# Changing a nanobody against a putative zinc ribbon protein

The target was a putative zinc ribbon domain-containing protein from Daejeonella.

Target sequence: MENKNLCQSCSMPIEIDHVKGSEIDGSKSSEYCMYCYENGAFKEPGMSLGQMISVVETQMEKMNLPLKLIEASINKIPKLSRWKI

Starting nanobody, numbered sequentially along the chain: QVQLQESGGGLVQAGGSLRLSCAASGQTFDIDYHGWFRQAPGKEREFVALIATESGIPYYADSVQGRFTISRDNAETTVYLQMNSLKPEDTAVYYCAADNEDDPRRPDDFDYWGQGTQVTVSS

Predicted starting complex, target first:
């Protein structure tokens, strides 16, 4: 059900290597994008789920992306690995 | 001043494949997204896929994820939609669209549209 080609923090597609985050050894993350994850750690480790949803929605709106895509993307965020309890 | 021309539509059996093309001409340097929408009779137009021109990142509607692939040619003047594992529910007029993110926000109303190409998937 969940798309393994999505950042497990913000739902951004990470199919393309250059948008993948980095591990501490410099290798590409298979789970997180470069905007969320760098050097083996989240760039914003204290960010709440609600803050992440708000940031993603705002950024996608600024990019003028389709509303249905924005809705689908932010609805996935609570189910992503980073945010599951 | 961008013109979009779709091609590649037609009739196909369920489970089959089609490849749609969209040729762009004119003042294309300002285009930030190319994409595809579709509209079935009696339904609202819905988003299918788009590709960001700078990053190359593709985005898909949930209903087509894993079955459809959006891409651009090397000259970046033609956008393709490869449609695999087609279902009767995919039957619609498919529209190519292009958008400049600098324009005033108009949700789901891209700046430029093609005339549409019919895709019919028989069961």
């Amino acid at each position: 059900m969940e798309n393994k080609n999505l950042c497990q923090s913000c739902s951004m597609p990470i199919e393309i290597d250059h948008v993948k985050g980095s591990e501490i050894d410099g290798s590409k993350s298979s789970e997180y994008c470069m905007y969320c994850y760098e050097n083996g750690a989240f760039k914003e480790p204290g960010m709440s789920l609600g803050q992440m949803i708000s940031v993603v929605e705002t950024q996608m709106e600024k990019m003028n992306l389709p509303l249905k895509l924005i809705e689908a993307s932010i609805n996935k965020i609570p189910k992503l690995s980073r945010w599951k309890i | 001043q961008v013109q979009l021309q779709e091609s590649g539509g037609g009739l196909v059996q369920a489970g089959g494949s089609l490849r749609l093309s969209c040729a762009a001409s004119g003042q294309t340097f300002d285009i930030d997204y190319h994409g595809w929408f579709r509209q079935a009779p009696g339904k609202e137009r819905e988003f299918v896929a788009l590709i960001a021109t700078e990053s190359g990142i593709p985005y898909y509607a949930d209903s087509v994820q894993g079955r459809f692939t959006i891409s651009r040619d090397n000259a970046e003047t033609t956008v393709y939609l490869q449609m695999n594992s087609l279902k009767p529910e995919d039957t619609a007029v498919y529209y190519c669209a292009a958008d400049n993110e600098d324009d005033p926000r108009r949700p789901d109303d891209f700046d430029y549209w093609g005339q549409g190409t019919q895709v019919t998937v028989s069961s």

All structures and binding changes described here were predicted by computation rather than measured.

Trial 1. The predicted binding call for Y33F+P107L was a loss against the starting design, the initial reference. Binder Tyr33 in CDR1 had hydrogen-bonded to the target's Met63 backbone and rested against Met63 and Leu65, while Pro107 in CDR3 lay against target Leu67. The variant could not be placed reliably. Phenylalanine lacks tyrosine's hydroxyl, a plausible cost, but either change could have been responsible.

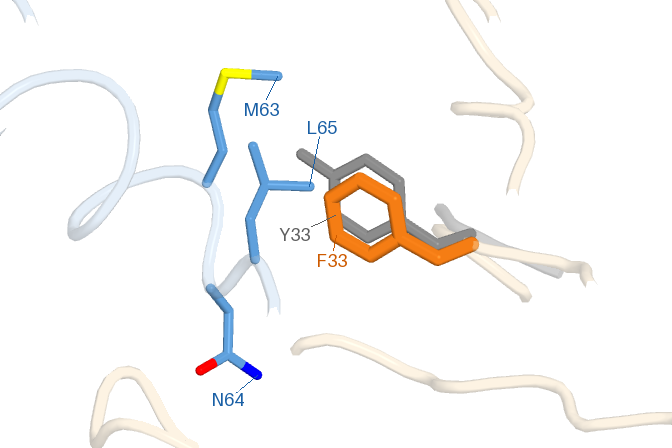
Y33F near target Met63, Asn64 and Leu65, with the old side chain gray, the new one orange and target residues blue. Here and below, any dashes link polar atoms that lie close in one sampled model; the text counts only contacts that most of the models share.

Trial 2. Modelling G56M+E101Q+D108F suggested poorer binding. Binder Gly56 (CDR2) and Glu101 (CDR3) had only grazed the target, whereas Asp108 (CDR3) had contacted target Pro66 and Leu67 and hydrogen-bonded to the Leu67 backbone. Losing that polar partner may have mattered, though no dependable complex emerged to show it.

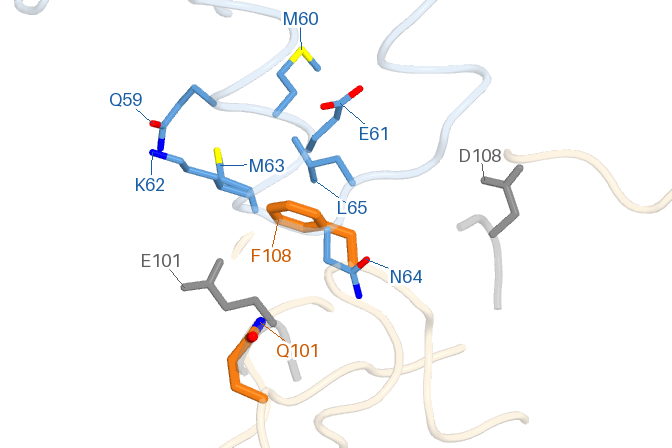
D108F and E101Q overlaid on the reference pose, beside target Gln59 through Leu65.

Trial 3. Predicted affinity following L50V+S55M decreased. In the binder's CDR2, Leu50 had sat against target Leu65 and Pro66, and Ser55 had made a backbone hydrogen bond to target His18. The variant's placement was uncertain. Valine may have been too short to reach its hydrophobic partners, although the methionine could also have interfered.

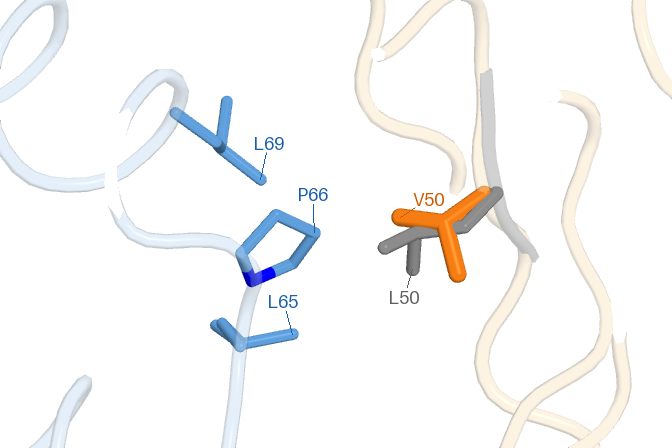
L50V overlaid on the reference pose, with target Leu65, Pro66 and Leu69.

Trial 4. Carrying R106T+D108F, the binder was predicted to be far weaker than the reference. Its CDR3 Arg106 had merely brushed target Asn64. Phenylalanine again replaced Asp108, and again no convincing pose resulted. This cast suspicion on an aromatic ring where the target offered a backbone hydrogen bond, without isolating it.

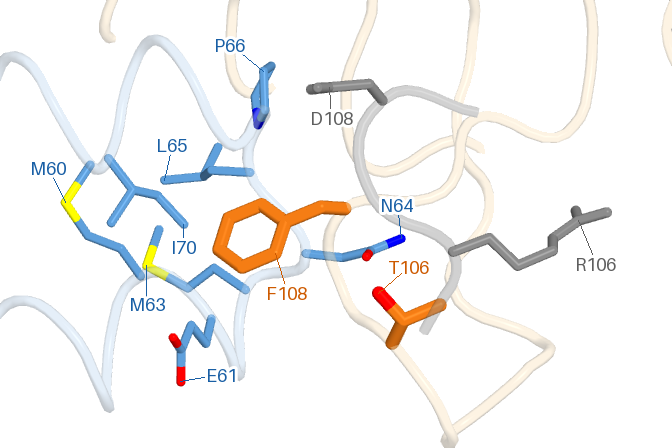
D108F and R106T overlaid on the reference pose, near target Met63, Asn64, Leu65 and Pro66.

Trial 5. The computed verdict on D32Q was a gain, and this design became the reference. Binder Asp32 in CDR1 had made no lasting contact, while the longer, neutral glutamine just reached target Met63 and Asn64. Elsewhere, binder Pro58 met target Ile16 and binder Asp108 lost its packing against Leu67. Extra reach or removal of the charge may have helped.

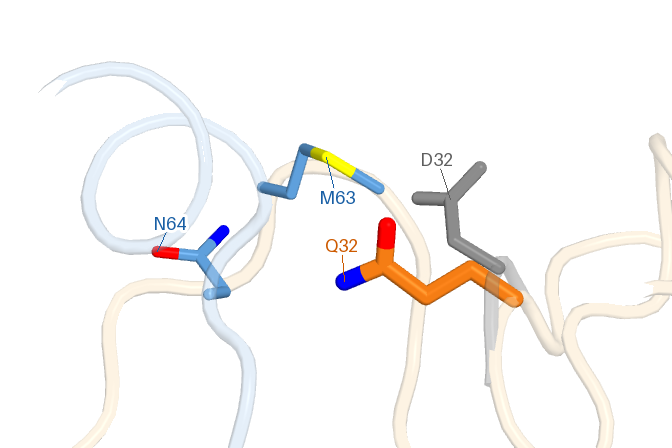
D32Q beside target Met63 and Asn64.

Trial 6. Modelling P58A+E101K suggested better binding, and both changes entered the reference. At CDR2 position 58, alanine gave up proline's contact with target Ile16 and only skimmed Pro13. Neither residue at CDR3 position 101 steadily touched the target, but binder Asp108 regained its packing against Leu67. These contacts did not clearly explain the gain.

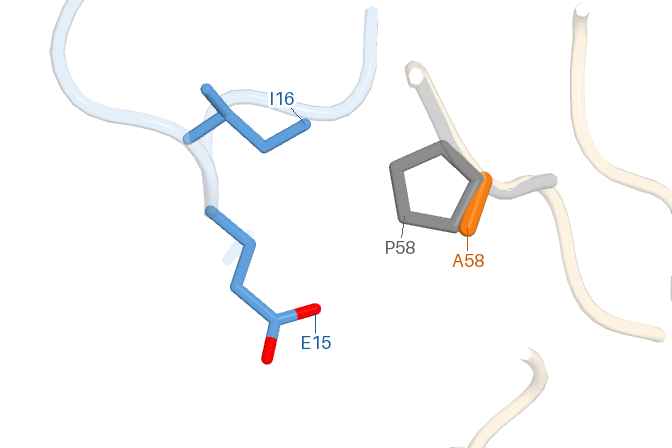
P58A near target Glu15 and Ile16.

Trial 7. Expected affinity following P107L fell below that of the reference. Binder Pro107 had nestled against target Leu67, which the larger leucine hardly reached. Proline restricts the backbone, so it probably held CDR3 in a shape that suited this contact. The result also suggested that P107L had contributed to the loss in trial 1.

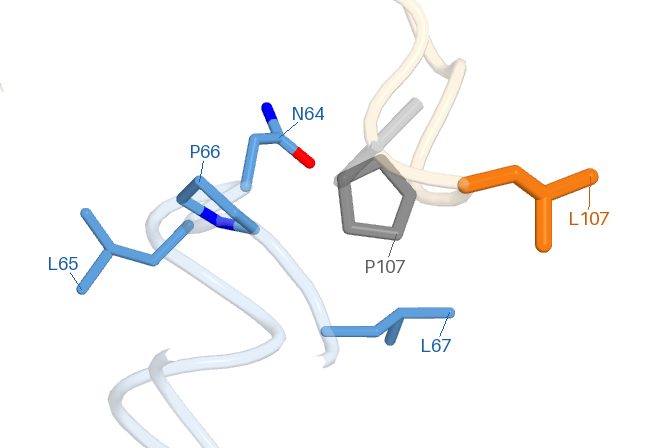
P107L beside target Asn64 through Leu67.

Trial 8. With I57Y+D103Q, the binder was modelled as much weaker. Its CDR2 Ile57 had leaned on target Pro13, while CDR3 Asp103 had only a glancing contact with Asn64. The variant found no reliable position. A bulky tyrosine may have crowded a site suited to a compact hydrophobic residue, but the two effects were not separated.

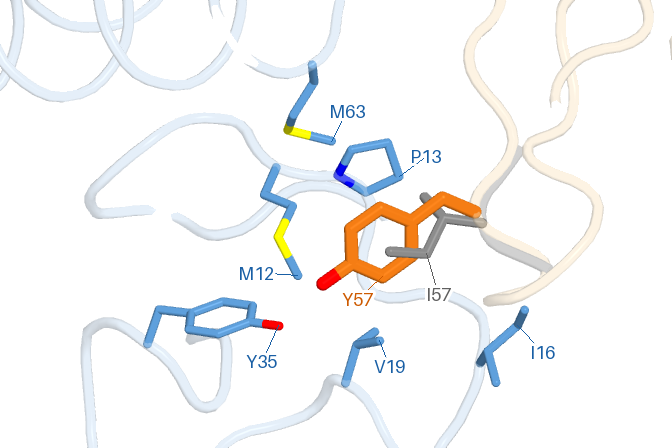
I57Y overlaid on the reference pose, near target Met12, Pro13, Ile16 and Val19.

Trial 9. The predicted call for L50N+P104I was a loss. Binder Asn50 kept contact with target Leu65 and hydrogen-bonded to the Met63 backbone but lost Pro66, while Ile104 in CDR3 met target Glu61. The binder shifted, making some new contacts but breaking its Tyr33 hydrogen bond and the salt bridge from its framework Asp62 to target Lys76. The new interactions apparently did not repay those lost.

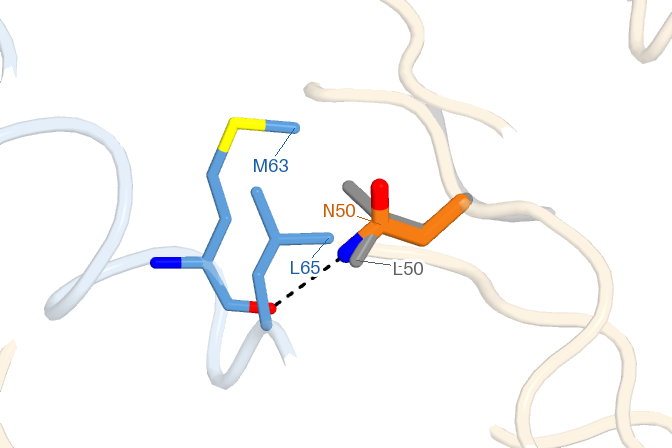
L50N near target Met63 and Leu65, with the old binder overlaid on the new pose.

Trial 10. Modelling D99R+N100L+D103S pointed to better binding, and these CDR3 changes joined the reference. Binder Arg99 lay against target Asn64, which aspartate had only grazed. Leu100 and Ser103 made no steady contact, and binder Phe110 lost touch with target Pro66. Arginine's length may have helped, as may the removal of two negative charges, but no change could be credited alone.

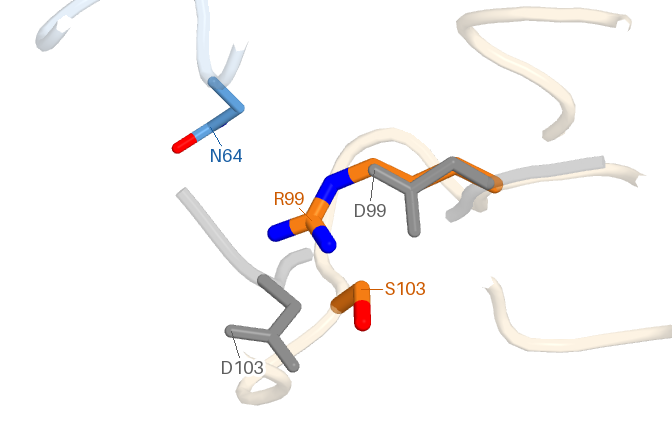
D99R and D103S around target Asn64.

Trial 11. Computed affinity following L50S+G56Y+Y59W dropped sharply. In the binder's CDR2, Leu50 had covered target Leu65 and Pro66, Gly56 had brushed Ile16, and Tyr59 had spanned Pro13, Leu65 and Leu69. No trustworthy pose remained. Shrinking one hydrophobic side chain while enlarging two other residues probably spoiled the fit to this patch.

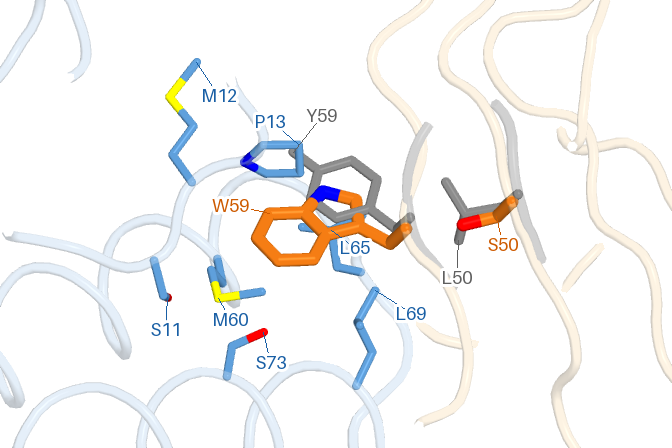
Y59W and L50S overlaid on the reference pose, near target Pro13, Leu65 and Leu69.

Trial 12. Bearing A58P+R99L+P107S, the design was predicted to bind more weakly than the reference. Restoring binder Pro58 recovered the contact with target Ile16. However, Leu99 scarcely reached Asn64, Ser107 replaced proline's packing against Asn64 and Leu67 with faint contacts, and binder Leu50 lost target Leu65. A looser CDR3 grip was a likely cause, consistent with trial 7.

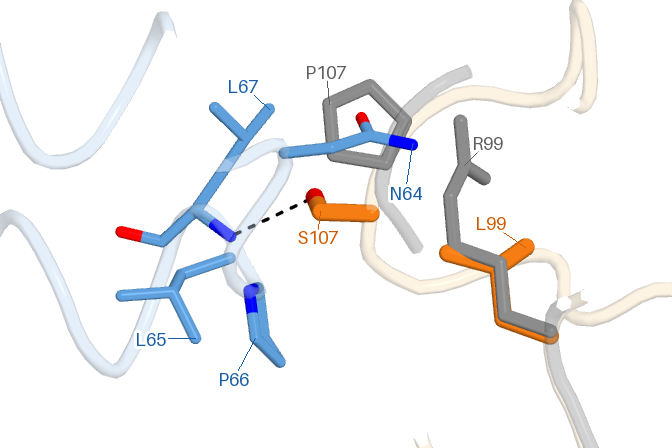
P107S and R99L beside target Asn64 through Leu67.

Trial 13. The modelled verdict on Y59R was a large loss, and the variant could not be positioned with confidence. Binder Tyr59 had bridged target Pro13, Leu65 and Leu69, joining two separate stretches of the chain. This single change showed the position's importance: a flexible, charged arginine probably made a poor substitute for a flat ring among nonpolar neighbours.

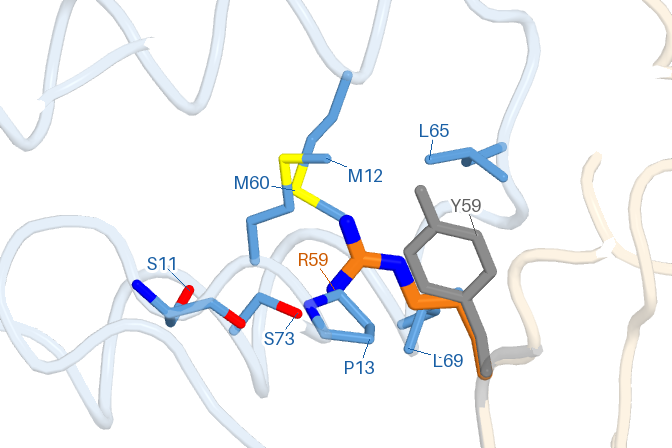
Y59R overlaid on the reference pose, near target Pro13, Leu65 and Leu69.

Trial 14. Modelling Y33W+F110A indicated better binding, making this the new reference. Binder Trp33 hydrogen-bonded to the target's Asn64 backbone and lay against Pro66, replacing tyrosine's contacts with Met63 and Leu65. Neither residue at CDR3 position 110 made steady contact. The pose shifted: binder Gln32 packed against Met63 and hydrogen-bonded to Asn64, framework Phe37 reached Pro66, and Asp108 lost its Pro66 contact and Leu67 hydrogen bond. Tryptophan, unlike phenylalanine, retains a hydrogen-bond donor, which may have helped, though the smaller Ala110 could also have allowed the shift.

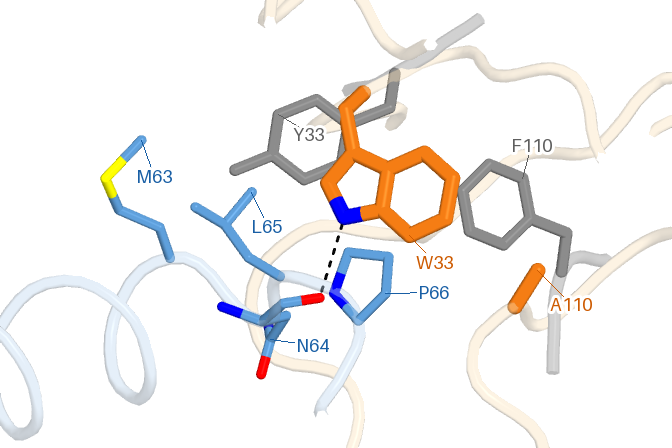
Y33W and F110A with target Met63 through Pro66.

Trial 15. Predicted affinity following L50G+G56S decreased greatly. Binder Leu50 had contacted target Leu65, Pro66 and Leu69, and glycine kept none of them, although Trp33 picked up Leu65. Ser56 skimmed target Ile16 just as glycine had. A hole in the hydrophobic centre of the interface was therefore the likelier cause.

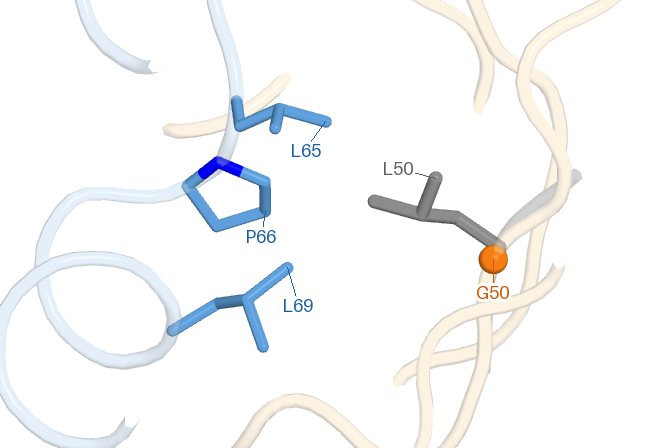
L50G beside target Leu65, Pro66 and Leu69.

Trial 16. Carrying Q32R+L50F, the binder was expected to be far weaker than the reference. Its Arg32 kept glutamine's interactions with target Met63 but lost the hydrogen bond to Asn64. Phe50 retained only Pro66 of leucine's three partners. Binder Trp33 gained Leu65, but Phe37 and Phe47 lost Pro66, and Tyr59 lost Met63. The rigid ring may have displaced its neighbours, suggesting that shape mattered alongside hydrophobicity.

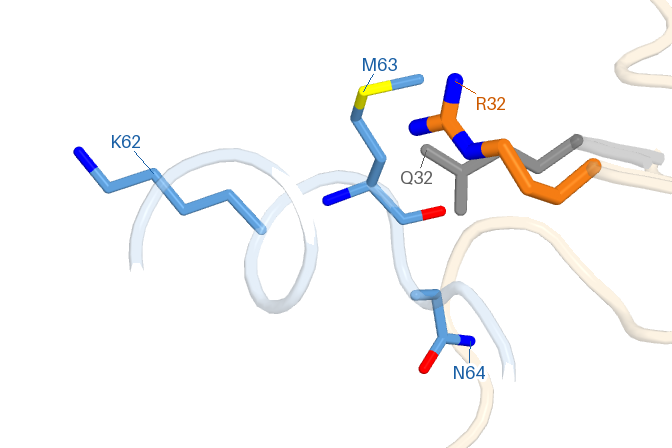
Q32R near target Lys62, Met63 and Asn64.

The best design came from trial 14 and carried D32Q+Y33W+P58A+D99R+N100L+E101K+D103S+F110A. It had a confidently modelled interface and was predicted to bind far better than the starting nanobody.

Final sequence: QVQLQESGGGLVQAGGSLRLSCAASGQTFDIQWHGWFRQAPGKEREFVALIATESGIAYYADSVQGRFTISRDNAETTVYLQMNSLKPEDTAVYYCAARLKDSPRRPDDADYWGQGTQVTVSS

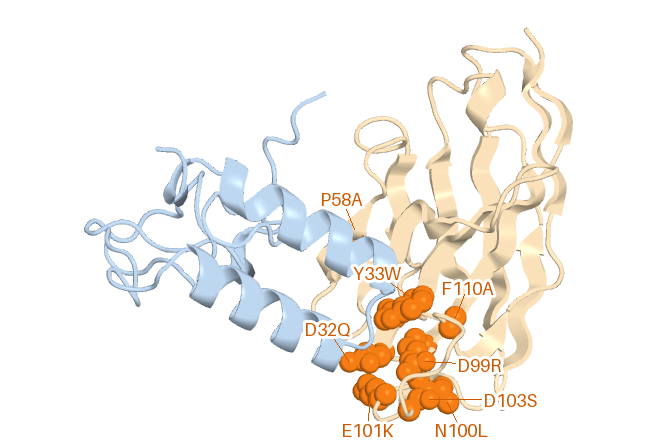
The final complex, with the target pale blue, the binder pale orange and side chains that differ from the start as orange spheres.

The predictions favored a closely fitted hydrophobic cover over target Pro13, Leu65, Pro66 and Leu69. Binder Leu50 and Tyr59 were central, supported by Trp33, Phe37, Phe47 and Ile57. Every variant with a smaller, polar or aromatic residue at position 50 fared worse, though each carried other changes too.

They also favored hydrogen-bonding partners along the target's Met63 to Leu67 stretch. In the final model, binder Gln32, Trp33, Arg105 and Asp109 bonded to its backbone, Gln32 also bonded to Asn64, and the long Arg99 lay against Asn64. Salt bridges from binder Glu44 to target Lys68 and from binder Asp62 to target Lys76 completed the fit, though neither was tested directly.

The clearest changes to avoid were arginine at binder position 59 and leucine in place of Pro107, each predicted to weaken binding alone. Added bulk at positions 56, 57 and 108 was also disfavored, on evidence from combined changes only.